Minibinder variants against 7-methyl-GTP pyrophosphatase

The target is 7-methyl-GTP pyrophosphatase from Vibrio vulnificus.

Target sequence: MENYQLVLASTSPFRQQLLEKLAIPFSTLSPNCDETPLEDESPQQLVLRLAESKAQSCQINQPSLVIGSDQVCVINGNIVGKPHNRQNAIAQLTAQSGQSIVFYTGLAVYNSETGETRSCIDEFKVHFRPLTQAQIERYVDKEQPFYCAGSFKSEGLGIALFEKLEGKDPNTLVGLPLIDLIDLLAQQGMQVLG

Starting binder sequence: NEEDEKRLEELLEEIREIIEEMKEILKEEDFDVEKMKELFGEAMELAREYTRISGGKESEEAMAVMREVGFVYVMMDSIMEKRGEYDDSEDEQ

Every structure and change in binding described here is predicted, not measured.

The first step makes the substitution G70L in the binder's helix 3, where Gly70 grazes the target's Ala91, Thr94 and Ala95. All told, the variant is predicted to bind far more weakly than the start, and it is dropped. No reliable binding pose emerges, which suggests that leucine has no room against this target helix.

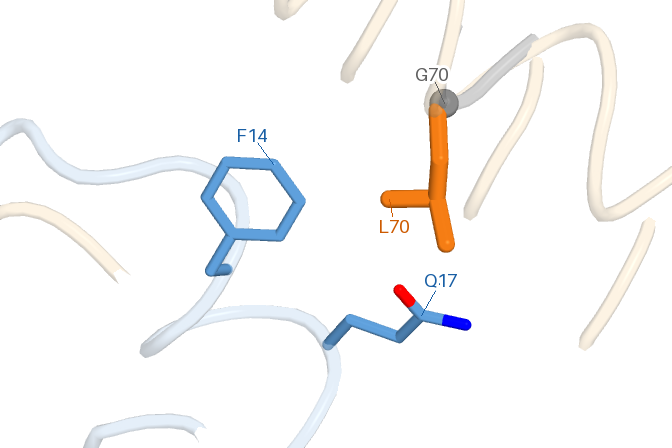
G70L with the old binder laid onto the new pose, showing the old side chain in gray, the new in orange and target residues Phe14 and Gln17 in blue. Throughout, dashed lines are the polar contacts of just the one model drawn; the discussion ignores those that don't recur across predictions.

K37T changes a helix 2 lysine whose backbone hydrogen-bonds to the target's Gln87. Modelled binding drops, so the start is retained. Thr37 rests against target His84 and hydrogen-bonds to Asn88, but the binder sits in a different pose, which may cost more than these contacts return.

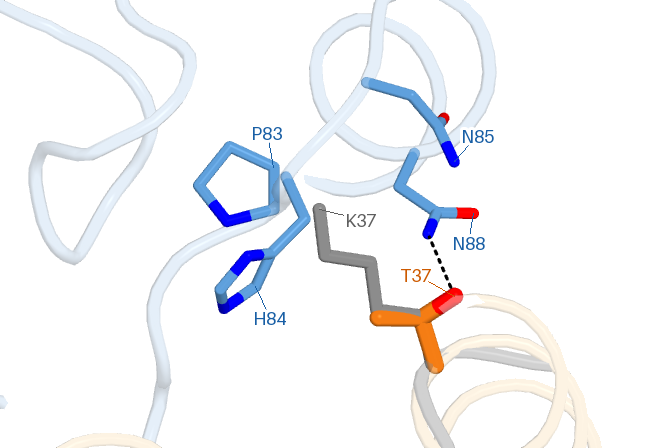
K37T, with the old binder laid onto the new pose, near target His84 and Asn88.

T51D replaces a helix 2 threonine that lightly touches the target's Gln133 and Ala134. The prediction is favorable, and this becomes the best design so far. In a shifted pose, Asp51 lies against target Thr132 and hydrogen-bonds to the backbone of Gln133. A target helix begins here, and its exposed backbone amides plausibly suit a short, negatively charged side chain.

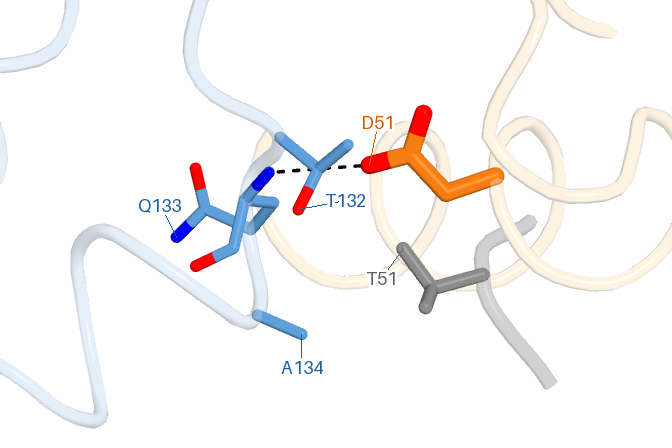
T51D beside target Thr132, Gln133 and Ala134.

F71N removes a helix 3 ring that contacts the target's Ile75, Asn76 and Asn78. The binder is expected to be about as able to bind as before, and Phe71 stays. Asn71 hydrogen-bonds to target Asn76, so a polar contact may make up for the lost packing at this partly polar patch.

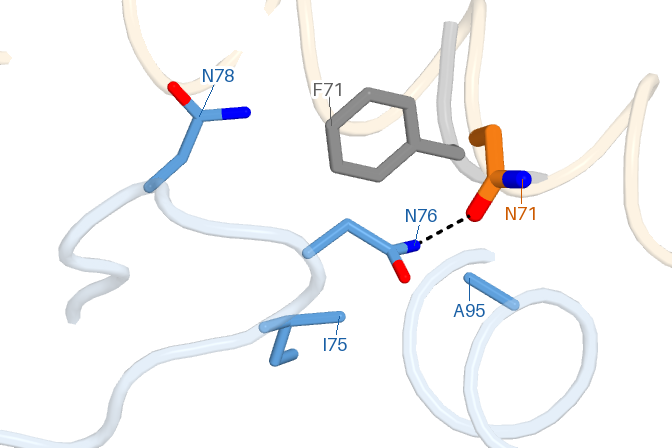
F71N among target Ile75, Asn76, Asn78 and Ala95.

The next step combines A47G, M63F and E90D. Ala47 in helix 2 contacts target Gln133, Met63 in helix 3 contacts target Pro130, and Glu90 in the binder's C-terminal tail has no stable partner. The modelled interface binds much as before, and the set is not kept. Gly47 loses its contact, while Phe63 stays on Pro130. Asp90 forms a salt bridge with target Lys54 but approaches the acidic Glu35 and Asp70, so gains and losses may cancel.

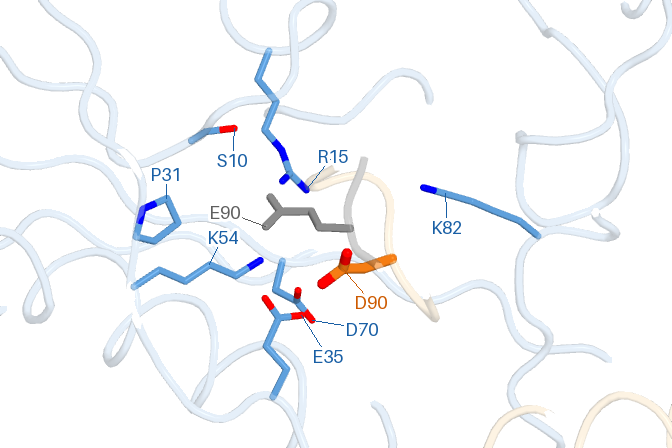
E90D near target Glu35, Lys54, Asp70 and Lys82.

R48K, F71E and E81M come together. Arg48 in helix 2 touches target Gln133 and forms a salt bridge with Glu137, Phe71 covers the patch around target Asn76, and Glu81 in helix 3 grazes target Lys82 and His84. The computed binding call is a loss, and all three are discarded. The pose shifts, and Lys48 lacks the salt bridge and sits near the target's positive Arg86. Glu71 hydrogen-bonds to target Asn76, and Met81 reaches target Ile79 and Val80. The poorer charge pairing may matter, but no substitution is isolated.

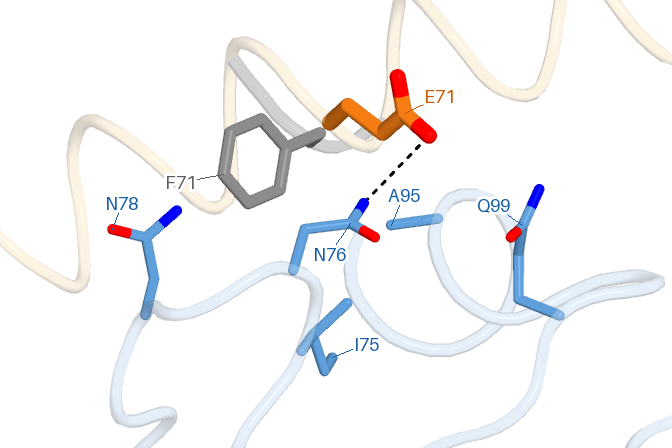
F71E near target Asn76, Asn78 and Ala95.

D77L, E90D and E92N follow. Asp77 in helix 3 hydrogen-bonds to target Asn88, while the tail's Glu90 and Glu92 make no lasting contact. Overall, the variant is predicted to bind slightly more strongly and becomes the best design so far. Leu77 rests on Asn88, Asp90 forms salt bridges with target Arg15 and Lys54, and the backbone of Asn92 hydrogen-bonds to target Lys82. Anchoring the tail may help, though the gain belongs to the set.

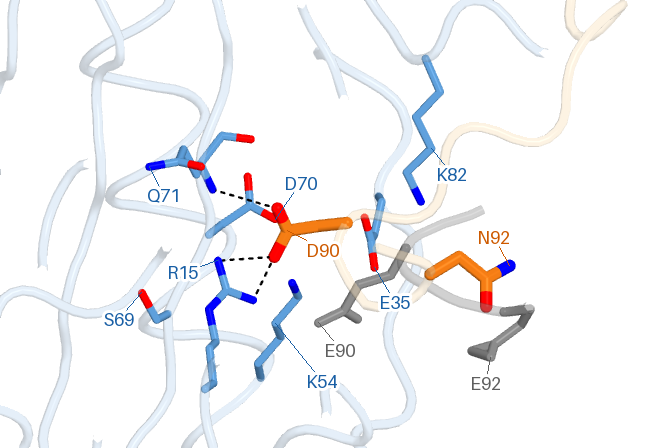
E90D and E92N near target Arg15, Lys54, Asp70 and Lys82.

Next come R67Y, S89D and Q93L. Arg67 in helix 3 touches target Gln99 and hydrogen-bonds to the backbone of Ser97. In the tail, the Ser89 backbone bonds to target Lys82, and Gln93 makes only glancing contacts. Binding holds steady in the model, and none is carried forward. Tyr67 hydrogen-bonds to target Asn76 instead, Asp89 keeps its backbone bond but nears the target's acidic Glu35, and Leu93 meets target Gln71. The trade appears even.

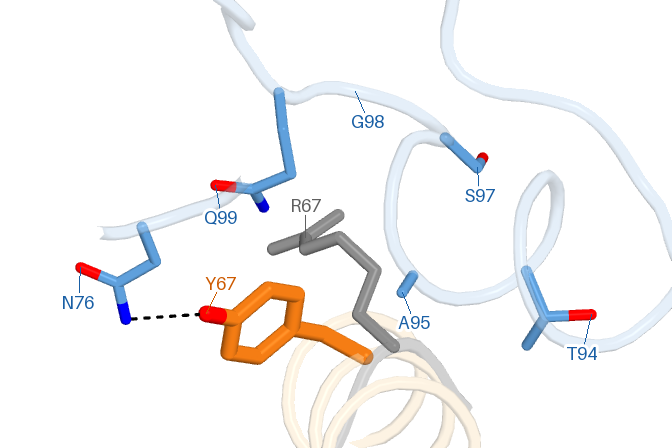
R67Y near target Asn76, Ala95, Ser97 and Gln99.

M75R alters a helix 3 methionine with no stable target contact. The predicted effect is negligible, and the substitution is set aside. Although the pose shifts, Arg75 finds no partner either, which probably explains the indifference.

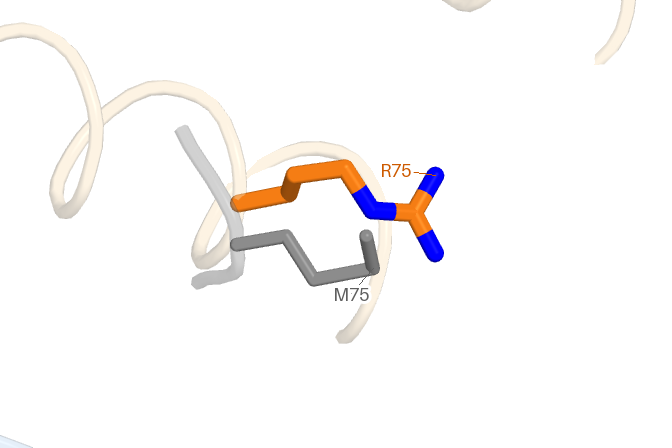
M75R, with no target residue close enough to draw.

K37E, A47Y and D90N change binder residues that engage target Gln87, Gln133 and the Arg15 and Lys54 pair, respectively. The variant is expected to leave the binder about equally able to bind, and it is not kept. In a shifted pose, Glu37 only grazes Gln87, Tyr47 stays on Gln133, and Asn90 moves to target His84. The salt bridges of Asp90 thus seem dispensable in this combination.

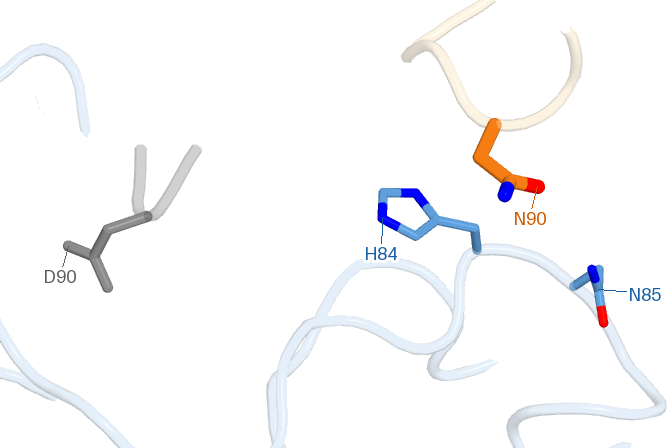
D90N, with the old binder laid onto the new pose, near target His84 and Asn85.

The next step makes D51S, E58Q and D90E. Asp51 now only brushes target Thr132, Gln133 and Ala134, the binder's loop residue Glu58 lies against Thr132, and Asp90 has its salt bridges. The interface is predicted to bind no differently, so nothing is adopted. Ser51 and Gln58 make little or no contact, while Glu90 still pairs with target Arg15 and Lys54. Asp51 may matter less here than when it was introduced.

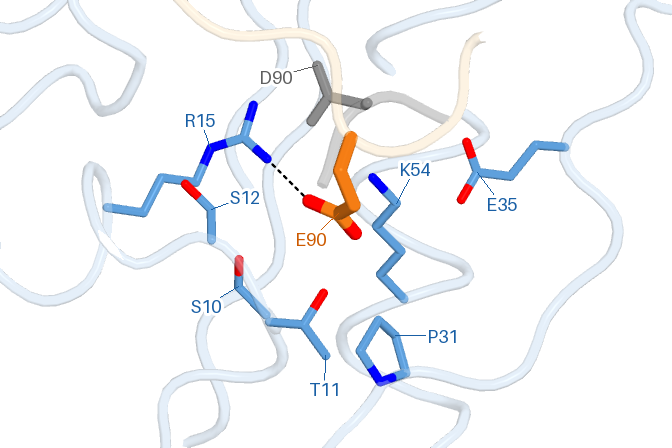
D90E near target Arg15, Glu35 and Lys54.

R48V, D87E and D90E alter Arg48, paired with target Glu137, the tail's Asp87, which skims target His84, and the salt-bridged Asp90. The computed call is no change, and the set is dropped. Val48 contacts target Gln133, Glu87 rests on His84, and Glu90 keeps the bridges while reaching target Ser10 and Thr11. Added packing may offset the lost pairing with Glu137.

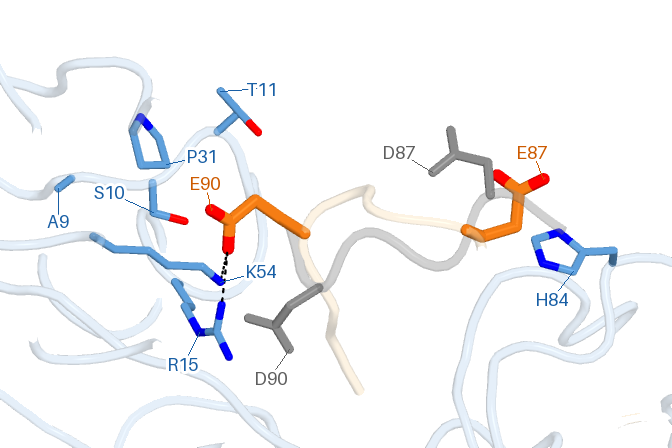
D90E and D87E near target Ser10, Arg15, Lys54 and His84.

G41Q, E81L and D91H are tried together. Gly41 in helix 2 grazes target Gln87, Glu81 grazes target Val80 and Gly81, and the tail's Asp91 hydrogen-bonds to target Ser10 and pairs with Arg15 and Lys54. On balance, predicted binding is no different, and none is kept. Gln41 and Leu81 remain marginal, and His91 trades the salt bridges for contact with target Thr11. The binder's neighboring Asp90 may cushion that loss.

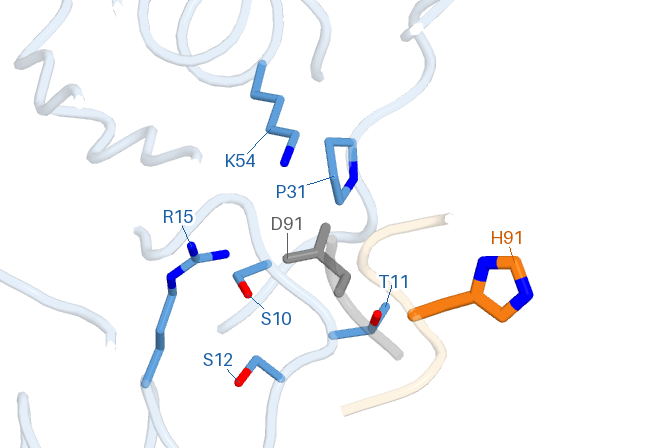
D91H near target Ser10, Thr11, Arg15 and Lys54.

F40I, R67S and D87S each shrink a side chain. Phe40 in helix 2 covers target Gln87, Ile90 and Ala91, Arg67 reaches target Ser97 and Gln99, and Asp87 skims target His84. Modelled binding stays level, and the set is not adopted. Ile40 retains only Gln87, Ser67 hydrogen-bonds to the backbone of target Ala95, and the Ser87 backbone bonds to His84. The binder's Met44 picks up Ile90 and Ala91, perhaps standing in for the ring.

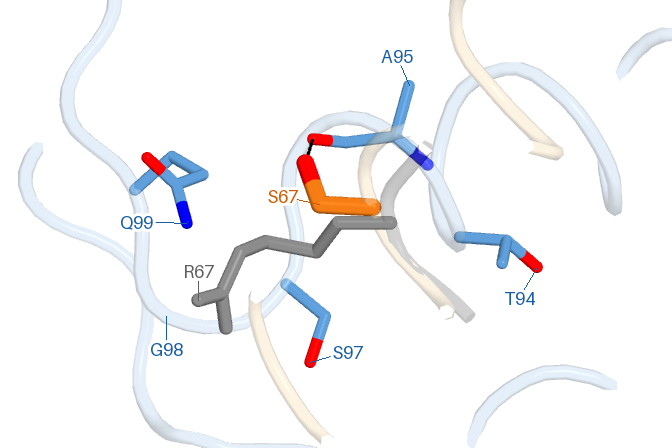
R67S near target Ala95, Ser97 and Gln99.

M75R is paired with E81M in helix 3, where Met75 has no stable partner and Glu81 brushes target Val80 and Gly81. The prediction is slightly favorable, making this the best design so far. Arg75 only grazes target Asn78, while Met81 settles against target Ile79. Since M75R alone was neutral, this hydrophobic contact is the likelier contributor, although E81M is not tested by itself and also appeared in a losing combination.

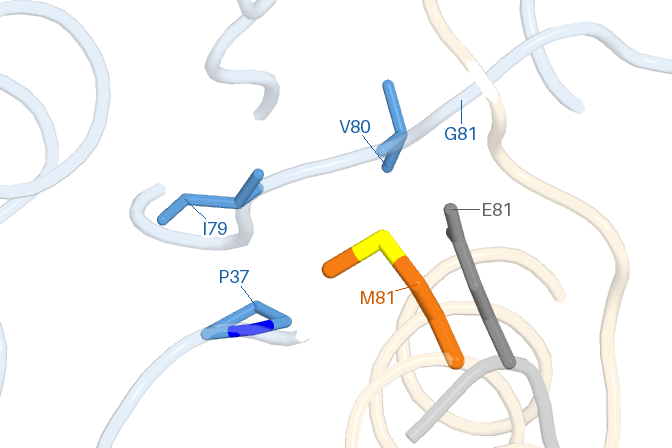
E81M near target Ile79, Val80 and Gly81.

E58Y replaces the loop glutamate lying against target Thr132. The binder is predicted to remain just as able to bind, and Glu58 stays. Tyr58 keeps that contact and hydrogen-bonds to the backbone of target Gln133, but the binder's Met44 loses packing, which may cancel the benefit.

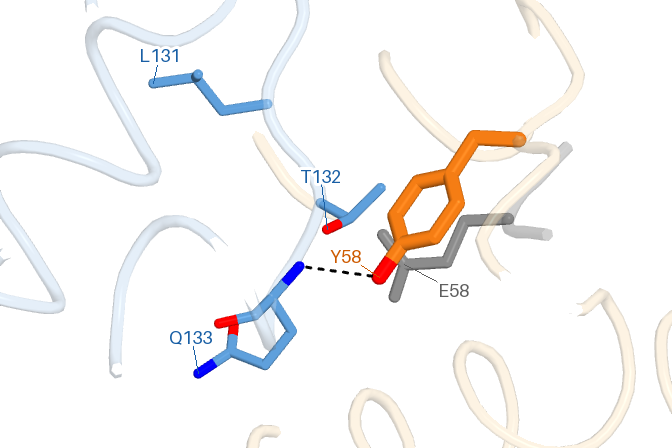
E58Y beside target Leu131, Thr132 and Gln133.

G70F puts a ring where the binder's Gly70 skims target Ala91, Thr94 and Ala95. The modelled interface binds far worse, and glycine is retained. As with leucine, no reliable pose is found, consistent with bulk preventing the helices from approaching closely.

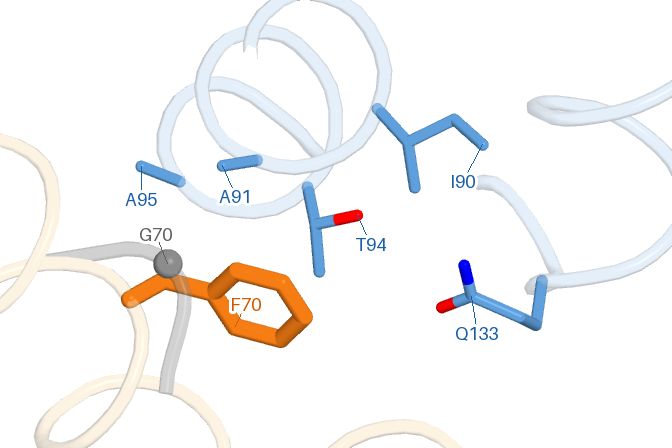
G70F near target Ala91, Thr94 and Ala95.

E58Y is combined with M63F, where Glu58 contacts target Thr132 and Met63 contacts target Pro130 and Leu131. The predicted binding call is no change, and neither is kept. Tyr58 again bonds to the backbone of target Gln133 as the binder's Met44 loses packing. Phe63 covers the same residues as methionine, suggesting that either hydrophobic side chain serves.

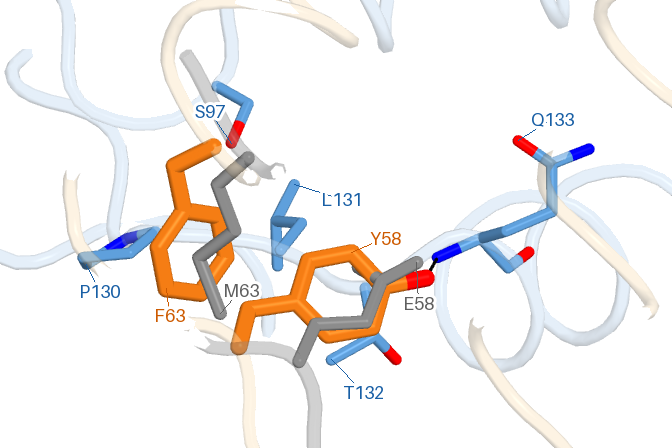
M63F and E58Y near target Pro130, Leu131, Thr132 and Gln133.

The best design overall carries T51D, M75R, D77L, E81M, E90D and E92N. It is predicted to bind far better than the start, with a confidently modelled interface.

Final binder sequence: NEEDEKRLEELLEEIREIIEEMKEILKEEDFDVEKMKELFGEAMELAREYDRISGGKESEEAMAVMREVGFVYVRMLSIMMKRGEYDDSDDNQ

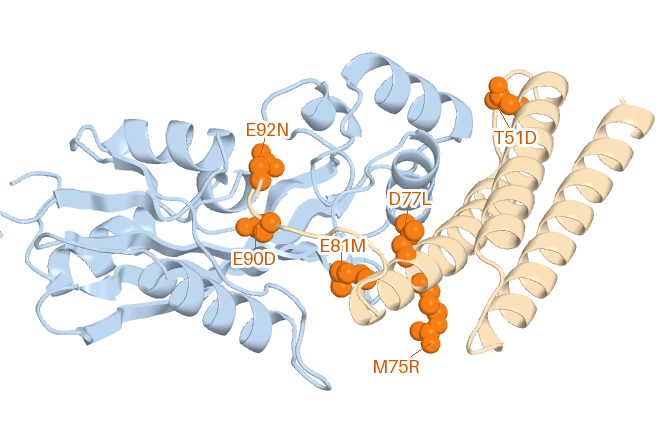
The whole final complex, with the target pale blue, the binder pale orange and side chains that differ from the start as orange spheres.

The predictions favor a binder whose helices 2 and 3 lie close against the target helix running from Arg86 to Ala95. The clearest preference is glycine at binder position 70, where both leucine and phenylalanine cause large predicted losses. Around it, the binder's Phe40, Met44, Tyr73, Val74 and Leu77 supply largely hydrophobic packing, extended by Met63 on target Pro130 and Met81 on target Ile79.

Among polar positions, aspartate at binder position 51, near the start of the target helix at Gln133, gives the only predicted gain from a single substitution, though its contact later fades and serine is tolerated in combination. An acidic tail, with Asp90 and Asp91 facing target Arg15 and Lys54, suits the models, as does Arg48 facing target Glu137. Each of these charges can nevertheless be lost in some combination without a clear cost. Binder positions 58, 67, 71 and 75 accept quite different side chains. Above all, the predictions argue against bulk at position 70, and less strongly against threonine at 37 and the combination of R48K, F71E and E81M.